Target, an HTH tetR-type domain-containing protein from *Dubosiella newyorkensis*: MTTQSELSREWITQALYELLKTKPFASITNKEITDKAGLSHITIYRLFDSKEEIILKDLKTRIRKSFLKEYHIADLFDFYQSNQELIDCLYQNHLSI
Starting binder, an 84-residue minibinder: MSLLKALGGILAIFVKYFQKLSEVAEEHPDDDDYEEKLEKVKNDLKKELEELEKKVDDENIEFYNELKEVVIEIVDEAIEEFLQ

Folding the sequences together gives this model.
Amino acid sequence: MTTQSELSREWITQALYELLKTKPFASITNKEITDKAGLSHITIYRLFDSKEEIILKDLKTRIRKSFLKEYHIADLFDFYQSNQELIDCLYQNHLSI
Amino acid sequence: MSLLKALGGILAIFVKYFQKLSEVAEEHPDDDDYEEKLEKVKNDLKKELEELEKKVDDENIEFYNELKEVVIEIVDEAIEEFLQ
């Protein structure tokens, strides 16, 4: 089992969320993401079809991690506690209308 | 609607209805209409997701639908577990 691609995906995802704290999603470039992640410019193209897919895949993973285990209100509590930064980021964009 | 707003909207809707689903399962498991109550929660979830979908920009609709499928899958699996 290889962990290098998993680490690179995590670093890219984290870099994207850090950039979202300071600038709109539409203005973030793949180069900025890889520079912040400390990875080569081409790594993001090997791992993701688009920057949109970075967020989507991460959300799908986090939701499945919390909700496919217990199927109980505790899953909701775990989701909020484990993913506070992501939830705040998404709700800030949703609620700031 | 931008991608992040659309995904956040799905998440907010999912959390709201997952909480409602869990409340039915915990408080009313012996009711004669238990299965109907669970299915109503799922149908209300789907209706809200369909209404939000109408506001999603064309370039984001495919990403929207991918997350929508995941949250519906989880609700389906939760209902299946609650009815076992």

Proteins of the TetR family are typically bacterial transcription regulators that bind DNA through a helix-turn-helix. The site here is a largely greasy surface on the target's helices, lined by Leu20, Phe25, Ile55, Leu56, Leu59, Ile63, Phe67, Leu76, Phe79, Tyr80, Ile87, Leu90 and Tyr91. Charged residues edge it: Glu52, Glu53, Lys60, Arg64 and, in a loop, Glu70 beside Tyr71. The binder meets it with helix 1 (roughly Leu3 to Ser22) and helix 3 (Phe63 to Phe82). No laboratory test stands behind any effect on binding described here; the effects, like the contacts, come from a structure prediction model. Each step is compared with the baseline, meaning the best design so far, which at first is the starting binder.

The first step combines Leu4Pro/Lys5Arg/Val15Met/Val70Leu. On helix 1, Leu4 touches the target's Leu20, Phe25, Ile55 and Asn93, Lys5 grazes the chain end near Asn93, and Val15 sits against Leu76 and Tyr80. On helix 3, Val70 lies over Lys60 and Arg64. Predicted affinity rises, and all four substitutions enter the baseline. Pro4 keeps only Phe25 and Ile55, Met15 meets Leu76 and Phe79, and Leu70 adds Ile63 to its old partners, while the binder's Glu73 loses a salt bridge with Arg64. The larger side chains at 15 and 70 may help cover the greasy surface, but the four effects cannot be separated.

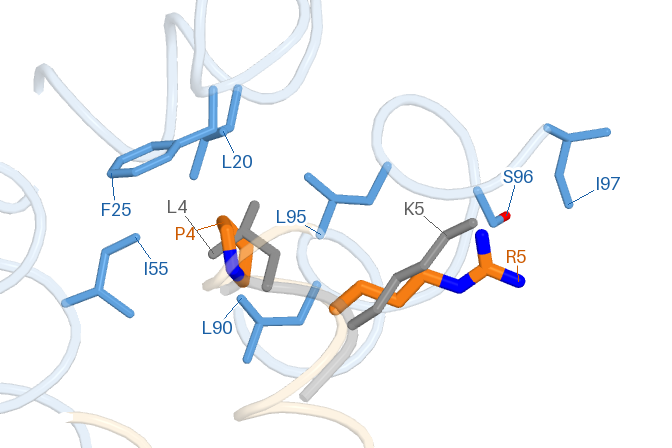
Close-up of Leu4Pro and Lys5Arg, old side chains gray and new ones orange, with the target's Leu20, Phe25, Ile55, Leu90, Leu95, Ser96 and Ile97 in blue. Here and below, any dashes link polar atoms that lie close in one sampled model; the text follows the consensus of the predictions, so the two can differ.

The next step is Ser22Ile/Leu67Trp. Ser22, near the end of helix 1, rests on the target's Ile73; Leu67, in the middle of helix 3, rests on Leu59. The pair is predicted to bind far more weakly, and the baseline stands. The model no longer places the binder reliably, so there are no new contacts to read. Tryptophan is much bulkier than leucine and may not fit against Leu59, though the serine change could also contribute.

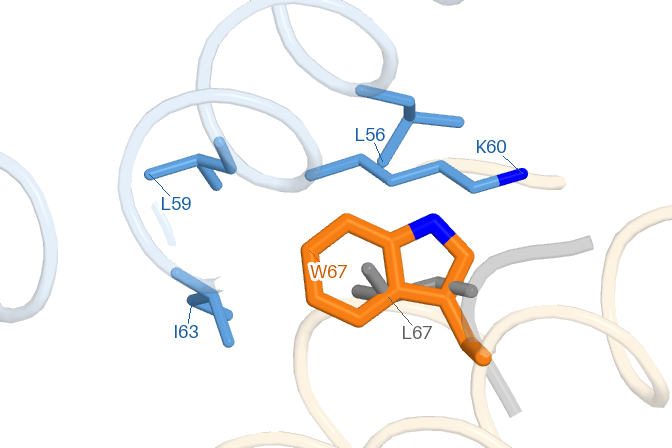
Close-up of Leu67Trp with the target's Leu56, Leu59, Lys60 and Ile63.

Leu11Phe/Met15Leu/Leu67Phe/Glu77Lys follows. Leu11 nestles against the target's Ile63 and Phe79, Met15 against Leu76 and Phe79, and Leu67 against Leu59, while Glu77 hydrogen-bonds to Tyr71. Predicted binding is greatly reduced, and the baseline is kept. Again the complex cannot be placed with confidence. Three core side chains change size or shape while a charge is reversed at the edge, and nothing here shows which change matters most.

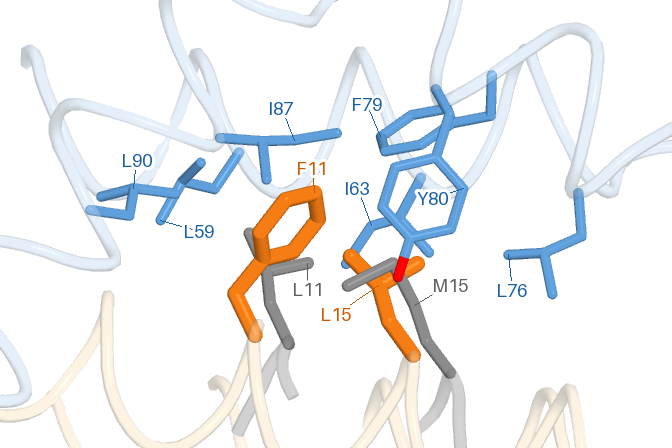
Close-up of Leu11Phe and Met15Leu with the target's Leu59, Ile63, Leu76, Phe79, Tyr80, Ile87 and Leu90.

In Leu3Arg/Leu70Asp, both substitutions swap leucine for a charged residue. Leu3 lies against the target's Glu52, and Leu70 covers Lys60, Ile63 and Arg64. Each new charge is opposite to that of a neighbor on the target, yet predicted affinity falls steeply and the baseline is unchanged. The model finds no dependable placement. A likely reason is that both positions need greasy cover more than they need a charge.

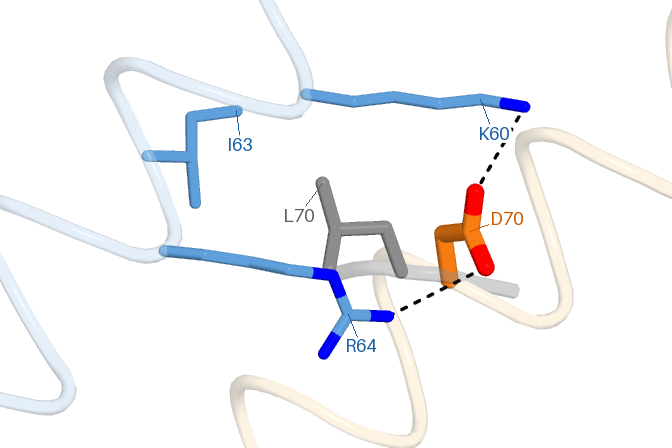
Close-up of Leu70Asp with the target's Lys60, Ile63 and Arg64.

The step after that is Leu7Lys/Phe14Leu/Met15Lys/Ala78Phe. Leu7 fits against the target's Ile55 and Leu59, Phe14 against Phe67, Met15 against Leu76 and Phe79, and Ala78 against Tyr71. The variant is predicted to bind much more weakly, so the baseline remains. Its position on the target is no longer predicted with any certainty. Two lysines facing a hydrophobic surface are a plausible cause, but the changes at 14 and 78 are not ruled out.

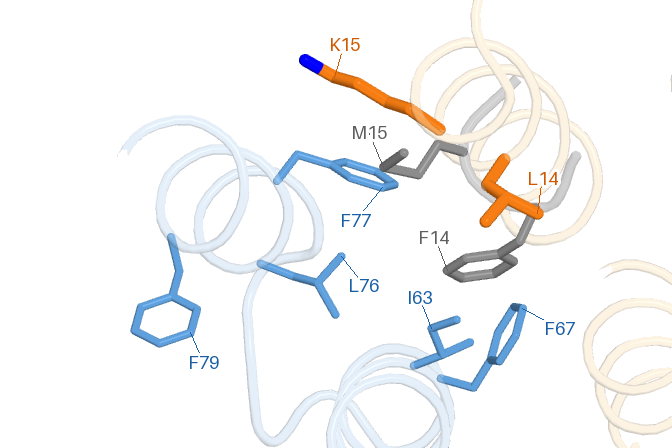
Close-up of Met15Lys and Phe14Leu with the target's Ile63, Phe67, Leu76, Phe77 and Phe79.

Leu3Lys comes alone, at the start of helix 1, where Leu3 touches the target's Glu52. Predicted binding is sharply reduced by this one substitution, and the baseline holds. The expected placement is lost with it. Lysine could in principle pair with Glu52, so the result suggests that leucine's greasy character counts for more here.

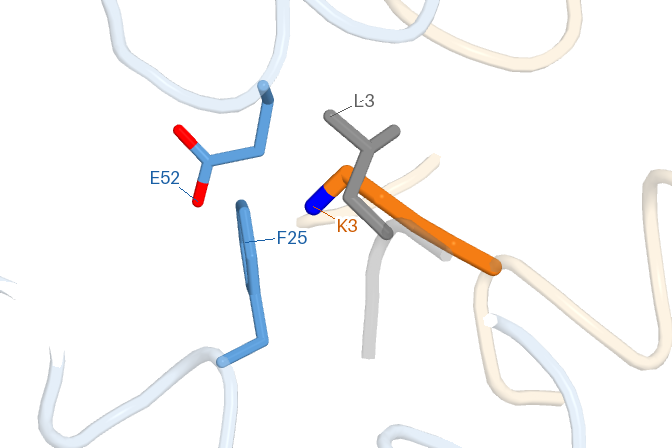
Close-up of Leu3Lys with the target's Phe25 and Glu52.

Ile74Leu is another single substitution, on helix 3, where Ile74 sits against the target's Phe67 and Tyr71. Predicted affinity falls, though less drastically, and Ile74 stays. Leu74 loses Phe67 and only grazes Ile63 and Tyr71. The two side chains are equally greasy and similar in size, so the difference probably lies in their shape.

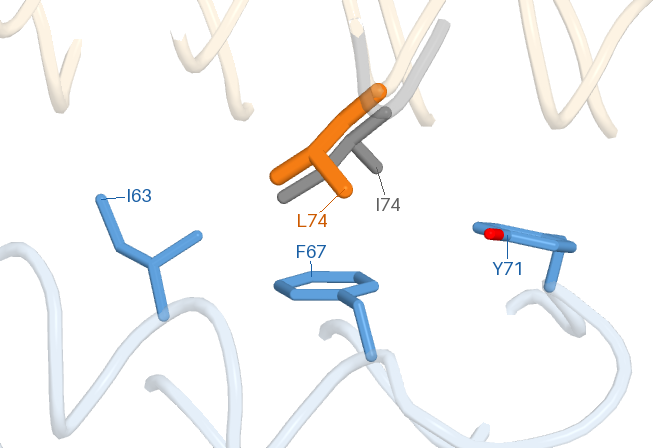
Close-up of Ile74Leu with the target's Ile63, Phe67 and Tyr71.

Phe18Met/Glu81Gln changes the far end of the site. Phe18, on helix 1, touches the target's Phe67 and Tyr71, and Glu81, on helix 3, touches Tyr71. The pair is predicted to bind more tightly and becomes the baseline. Met18 keeps both contacts, adds Leu76, and makes a hydrogen bond to Tyr71 through its own backbone. Gln81 reaches Glu70 and hydrogen-bonds to the backbone of Tyr71. Ser22 gains a hydrogen bond to Tyr71, while Glu77 lets go of it. Removing a negative charge beside Glu70 may help, but the two substitutions are not tested apart.

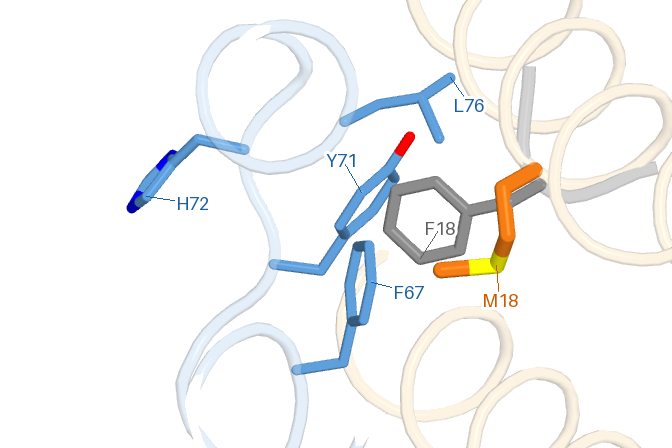
Close-up of Phe18Met with the target's Phe67, Tyr71, His72 and Leu76.

Next comes Phe63Ile/Ile74Val, both on helix 3. Phe63 covers the target's Glu52, Glu53 and Leu56; Ile74 touches Phe67. Predicted affinity is essentially unchanged, and the baseline stays as it was. Ile63 gives up Glu53 but keeps the other two, Val74 holds Phe67 and adds Leu68, and Met18 loses its backbone hydrogen bond. The smaller side chains seem to be tolerated together.

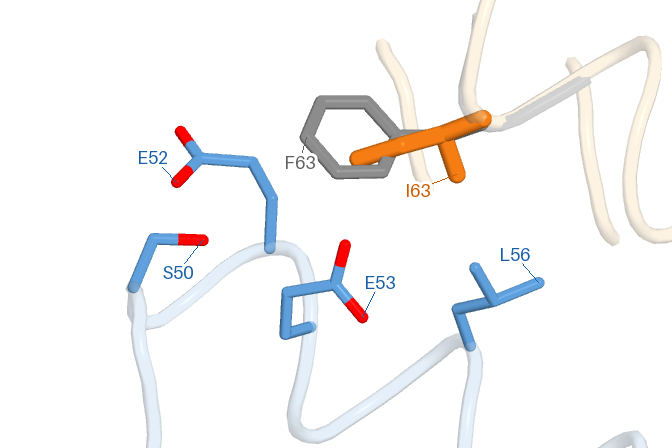
Close-up of Phe63Ile with the target's Ser50, Glu52, Glu53 and Leu56.

Phe14Tyr/Met15Ile/Leu67Met/Ile74Val reworks the middle of both helices. Phe14 rests on the target's Phe67, Met15 spans Leu76, Phe79, Tyr80 and Ile87, Leu67 meets Leu59, and Ile74 meets Phe67. Predicted binding drops severely, and none of the four is carried forward. Tyr14 leaves Phe67 for Ile63, Phe79 and a hydrogen bond to Ser66, and Ile15 keeps only Phe79 and Tyr80. Met67 and Val74 actually gain neighbors. The shorter reach at 15 may cost greasy contact, though the blame cannot be assigned to one position.

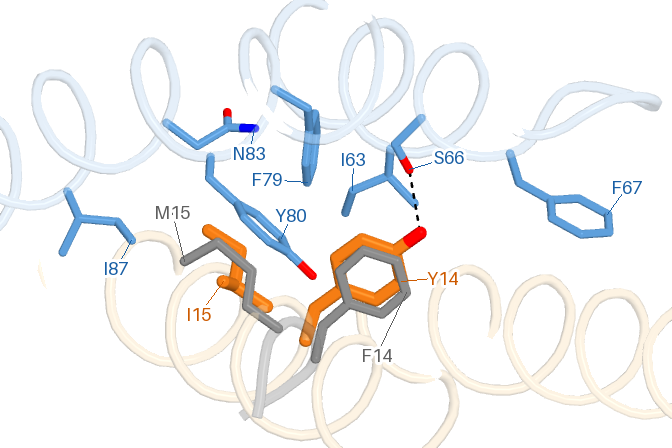
Close-up of Met15Ile and Phe14Tyr with the target's Ile63, Ser66, Phe67, Phe79, Tyr80, Asn83 and Ile87.

The following step is Pro4Ala/Glu66Met/Glu77Trp/Gln81Gly. Pro4 touches the target's Phe25, Leu90 and Asn93. Glu66 forms a salt bridge with Lys60 and rests on Leu56, despite lying near the like-charged Glu53. Glu77 does little beyond brushing Leu68, and Gln81 holds Glu70 and Tyr71. The variant is predicted to bind far more weakly, leaving the baseline in place. No trustworthy arrangement emerges. Losing the charge at 66 and the side chain at 81 would remove polar links, a possible but unisolated cause.

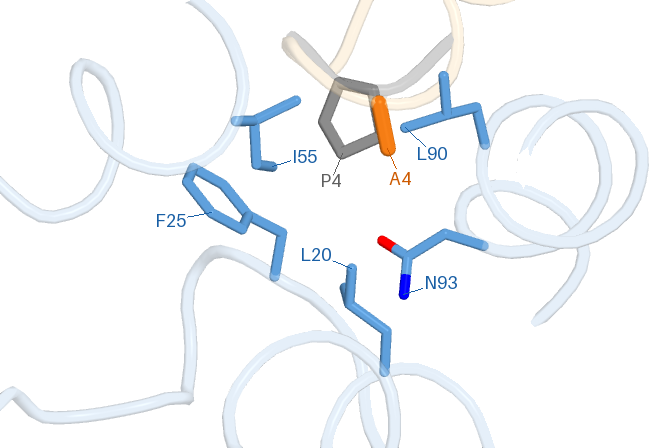
Close-up of Pro4Ala, the variant laid onto the earlier design's pose, with the target's Leu20, Phe25, Ile55, Leu90 and Asn93.

Arg5His/Leu11Tyr/Phe14Tyr/Phe63Val comes next. Arg5 grazes the target's Leu90, Leu11 sits against Ile63 and Phe79, Phe14 against Phe67, and Phe63 against Glu52, Glu53 and Leu56. Predicted affinity falls by a large margin, and the baseline survives. Yet His5 now touches Tyr91, Tyr11 gains several neighbors and a hydrogen bond to Asn83, and Tyr14 hydrogen-bonds to Ser66 and the backbone of Ile63. Tyr14 does lose Phe67, and Val63 keeps only Leu56. The added contacts do not explain the drop; polar hydroxyls in a greasy area may be part of it.

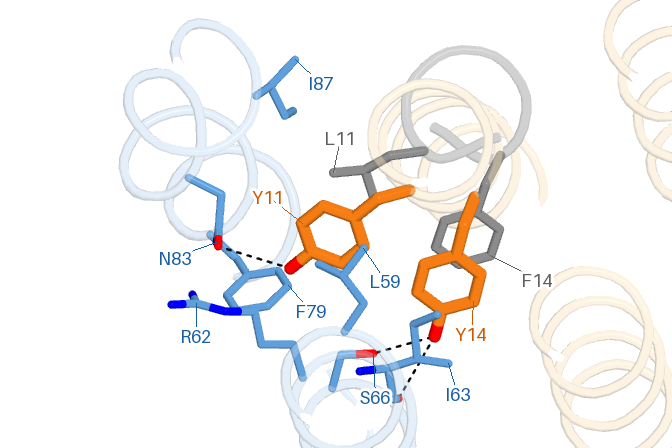
Close-up of Leu11Tyr and Phe14Tyr with the target's Leu59, Arg62, Ile63, Ser66, Phe79, Asn83 and Ile87.

Gly8Ala is a single substitution on helix 1, where Gly8 has only a loose brush with the target's Leu90. Predicted binding is improved, and Ala8 joins the baseline. Ala8 sits against both Leu90 and Tyr91, while neighboring Leu11 trades Phe79 for Leu59. The extra methyl group probably fills a little greasy space without crowding it.

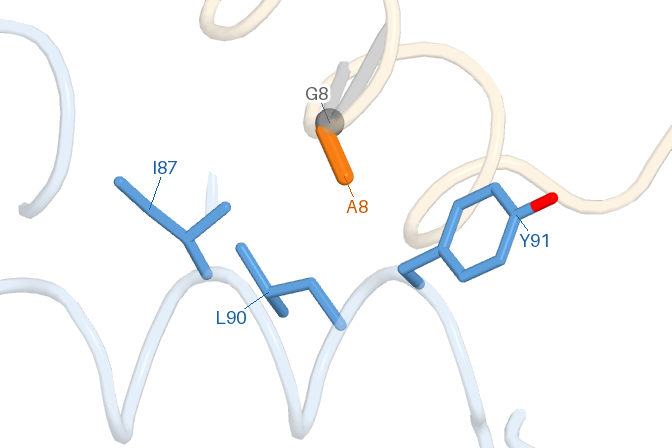
Close-up of Gly8Ala with the target's Ile87, Leu90 and Tyr91.

Phe63Ile/Phe82Tyr pairs the two ends of helix 3. Phe63 touches the target's Glu52, Glu53 and Leu56, and Phe82 touches Tyr71. The variant is predicted to bind more weakly, and the baseline is retained. Ile63 loses Glu53, Tyr82 still meets Tyr71, and the hydrogen bonds from Ser22 and from Met18's backbone to Tyr71 disappear. Those losses may account for the fall, but which substitution causes them is unclear.

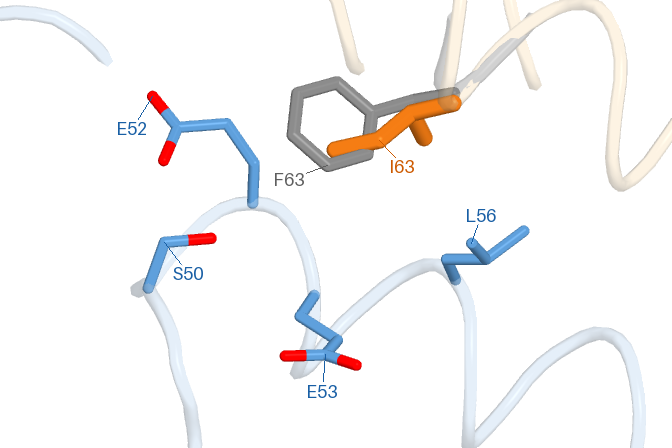
Close-up of Phe63Ile, here made with Phe82Tyr, and the target's Ser50, Glu52, Glu53 and Leu56.

Phe63Ile/Leu70Val keeps the change at 63 and shortens Leu70, which covers the target's Lys60, Ile63 and Arg64. Predicted affinity declines, so neither is adopted. Ile63 again keeps Glu52 and Leu56, while Val70 loses Ile63. Glu73 regains its salt bridge with Arg64, evidently without making up the difference. Valine's smaller size is a reasonable explanation, though the pair is not split.

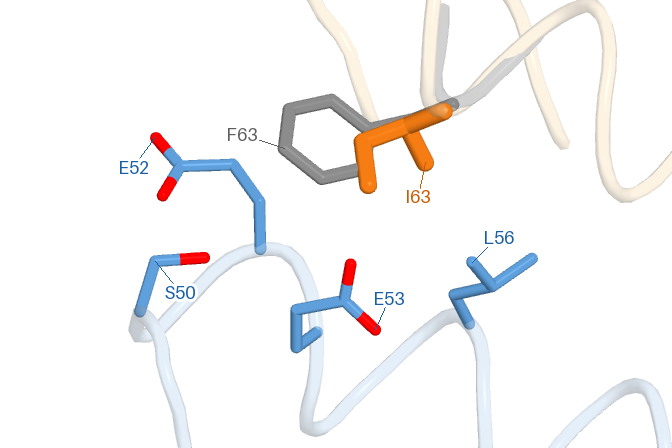
Close-up of Phe63Ile, here made with Leu70Val, and the target's Ser50, Glu52, Glu53 and Leu56.

In Ser22Asp/Ala78Val, Ser22 hydrogen-bonds to the target's Tyr71 and rests on Ile73, and Ala78 touches Tyr71. Predicted binding is much the same, and the baseline does not change. Asp22 keeps the hydrogen bond and lies closer to Tyr71, and Val78 holds its contact, but Met18's backbone hydrogen bond is lost and Gln81 leaves Glu70. Small gains and losses may simply cancel.

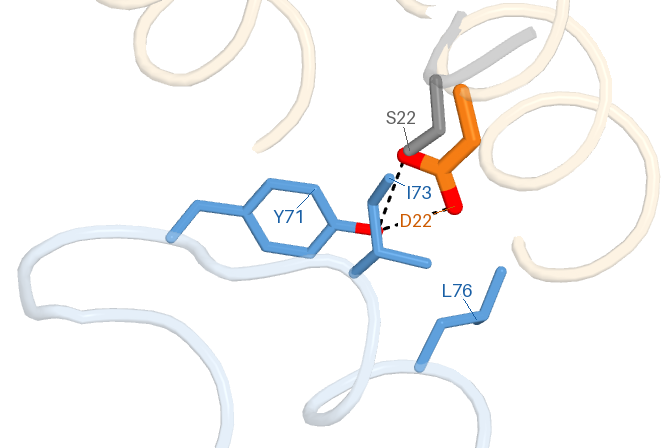
Close-up of Ser22Asp with the target's Tyr71, Ile73 and Leu76.

Ala12Ile/Phe63Ile joins a helix 1 substitution to the one at 63. Ala12 has no lasting contact with the target, and Phe63 touches Glu52, Glu53 and Leu56. The pair is predicted to bind more tightly and becomes the baseline. Ile12 now sits against Ile87 and Tyr91, and Ile63 keeps Glu52 and Leu56. Met18 loses its backbone hydrogen bond. The new greasy contact at 12 is the likelier source of the gain, since Phe63Ile brings none in its other pairings, but Ala12Ile is never tried alone.

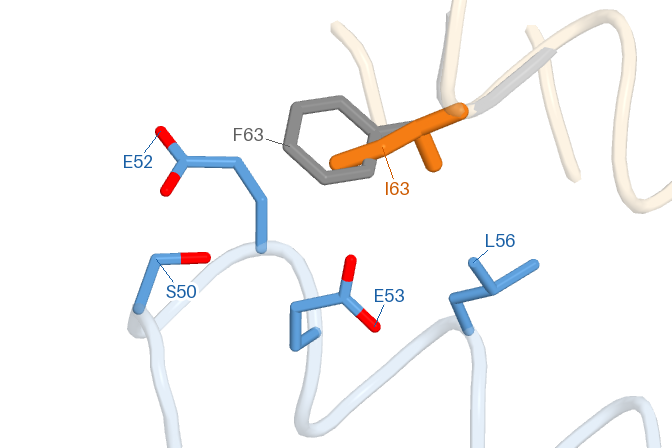
Close-up of Phe63Ile, here made with Ala12Ile, and the target's Ser50, Glu52, Glu53 and Leu56.

Ser2Ala/Asn60Asp/Ile63Gln/Phe82Val is the next step. Ser2 brushes the target's Asn93 and Asn60 brushes Glu52; the binder's Ile63 rests on Glu52 and Leu56, and Phe82 on Tyr71. Predicted affinity falls heavily, and the baseline stands. Ala2 and Val82 touch nothing steadily, Asp60 brings a negative charge close to Glu52, and Gln63 keeps only Leu56. Charge repulsion and lost greasy contact both fit the result, with no way to weigh them.

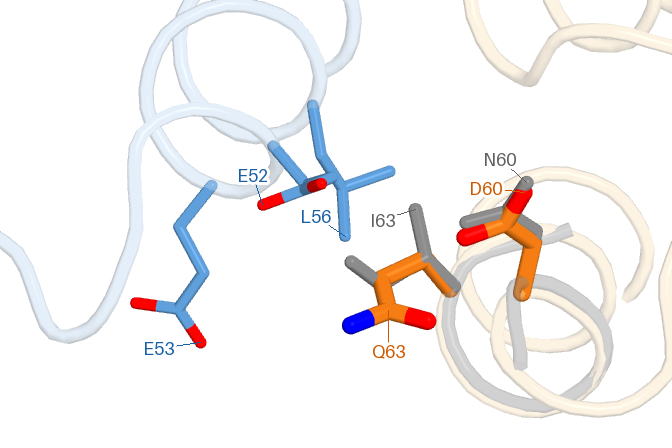
Close-up of Ile63Gln and Asn60Asp with the target's Glu52, Glu53 and Leu56.

Phe14Arg stands alone, in the middle of helix 1, where Phe14 sits against the target's Phe67. The variant is predicted to bind far more weakly, and Phe14 is kept. Arg14 still touches Phe67 and hydrogen-bonds to the backbone of Ile63, but the binder as a whole settles differently on the target. A charged side chain probably suits this greasy spot poorly.

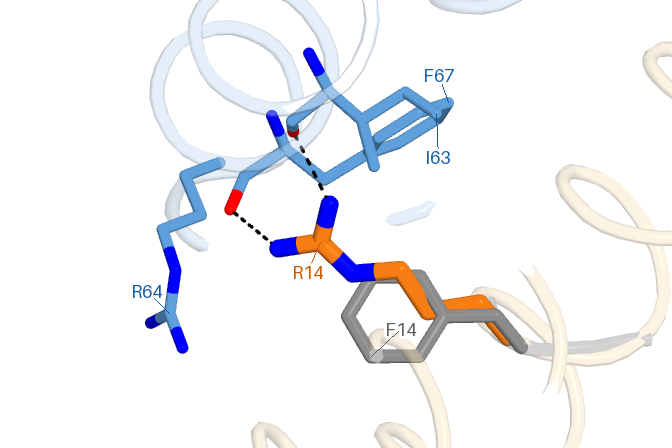
Close-up of Phe14Arg, the old binder laid onto the new pose, with the target's Ile63, Arg64 and Phe67.

The best design overall is therefore the one made by Ala12Ile/Phe63Ile, predicted to bind far more tightly than the starting binder. It also carries Leu4Pro, Lys5Arg, Gly8Ala, Val15Met, Phe18Met, Val70Leu and Glu81Gln.

Best design: MSLPRALAGILIIFMKYMQKLSEVAEEHPDDDDYEEKLEKVKNDLKKELEELEKKVDDENIEIYNELKELVIEIVDEAIEQFLQ

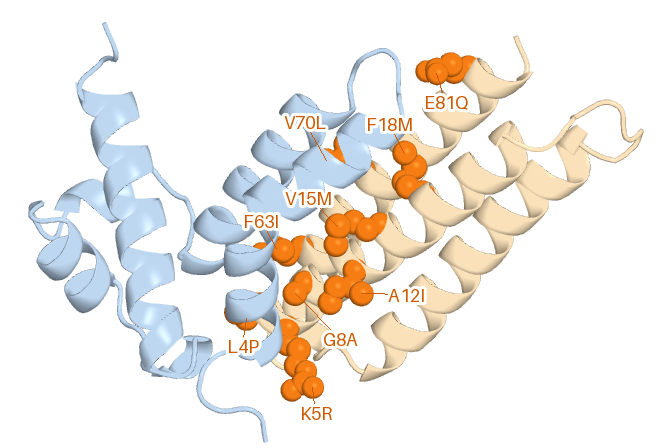
The whole final complex, target pale blue and binder pale orange, with the side chains that differ from the start shown as orange spheres.

What this target wants, as far as the predictions show, is a greasy helix 1 backed by a mostly greasy helix 3 with a few polar contacts at its edges. The clearest lessons come from single substitutions. Position 3 favors leucine over lysine, even beside the target's Glu52. Position 14 favors phenylalanine against Phe67 over arginine, and the combinations with leucine or tyrosine there also do badly. Position 8 favors alanine over glycine, and position 74 favors isoleucine over leucine, with valine apparently tolerated in one pairing.

Other lessons rest on combinations and are less certain. Leucine at 7, 11 and 67 and methionine at 15 belong to the best design, and every combination replacing them is predicted to do much worse. Isoleucine at 12 probably helps by reaching Ile87 and Tyr91. Leucine looks better than valine or aspartate at 70, and phenylalanine better than tyrosine or valine at 82. Position 63 accepts isoleucine in place of phenylalanine, while the combinations with valine or glutamine fare badly.

Polar groups seem to belong at the rim: glutamate at 66 facing Lys60, serine at 22 near Tyr71, and glutamine at 81 reaching Glu70 and Tyr71. The predictions favor avoiding charges in the greasy center, oversized side chains at 67, and new negative charge near Glu52. They also warn that additional contacts or hydrogen bonds do not by themselves mean tighter predicted binding.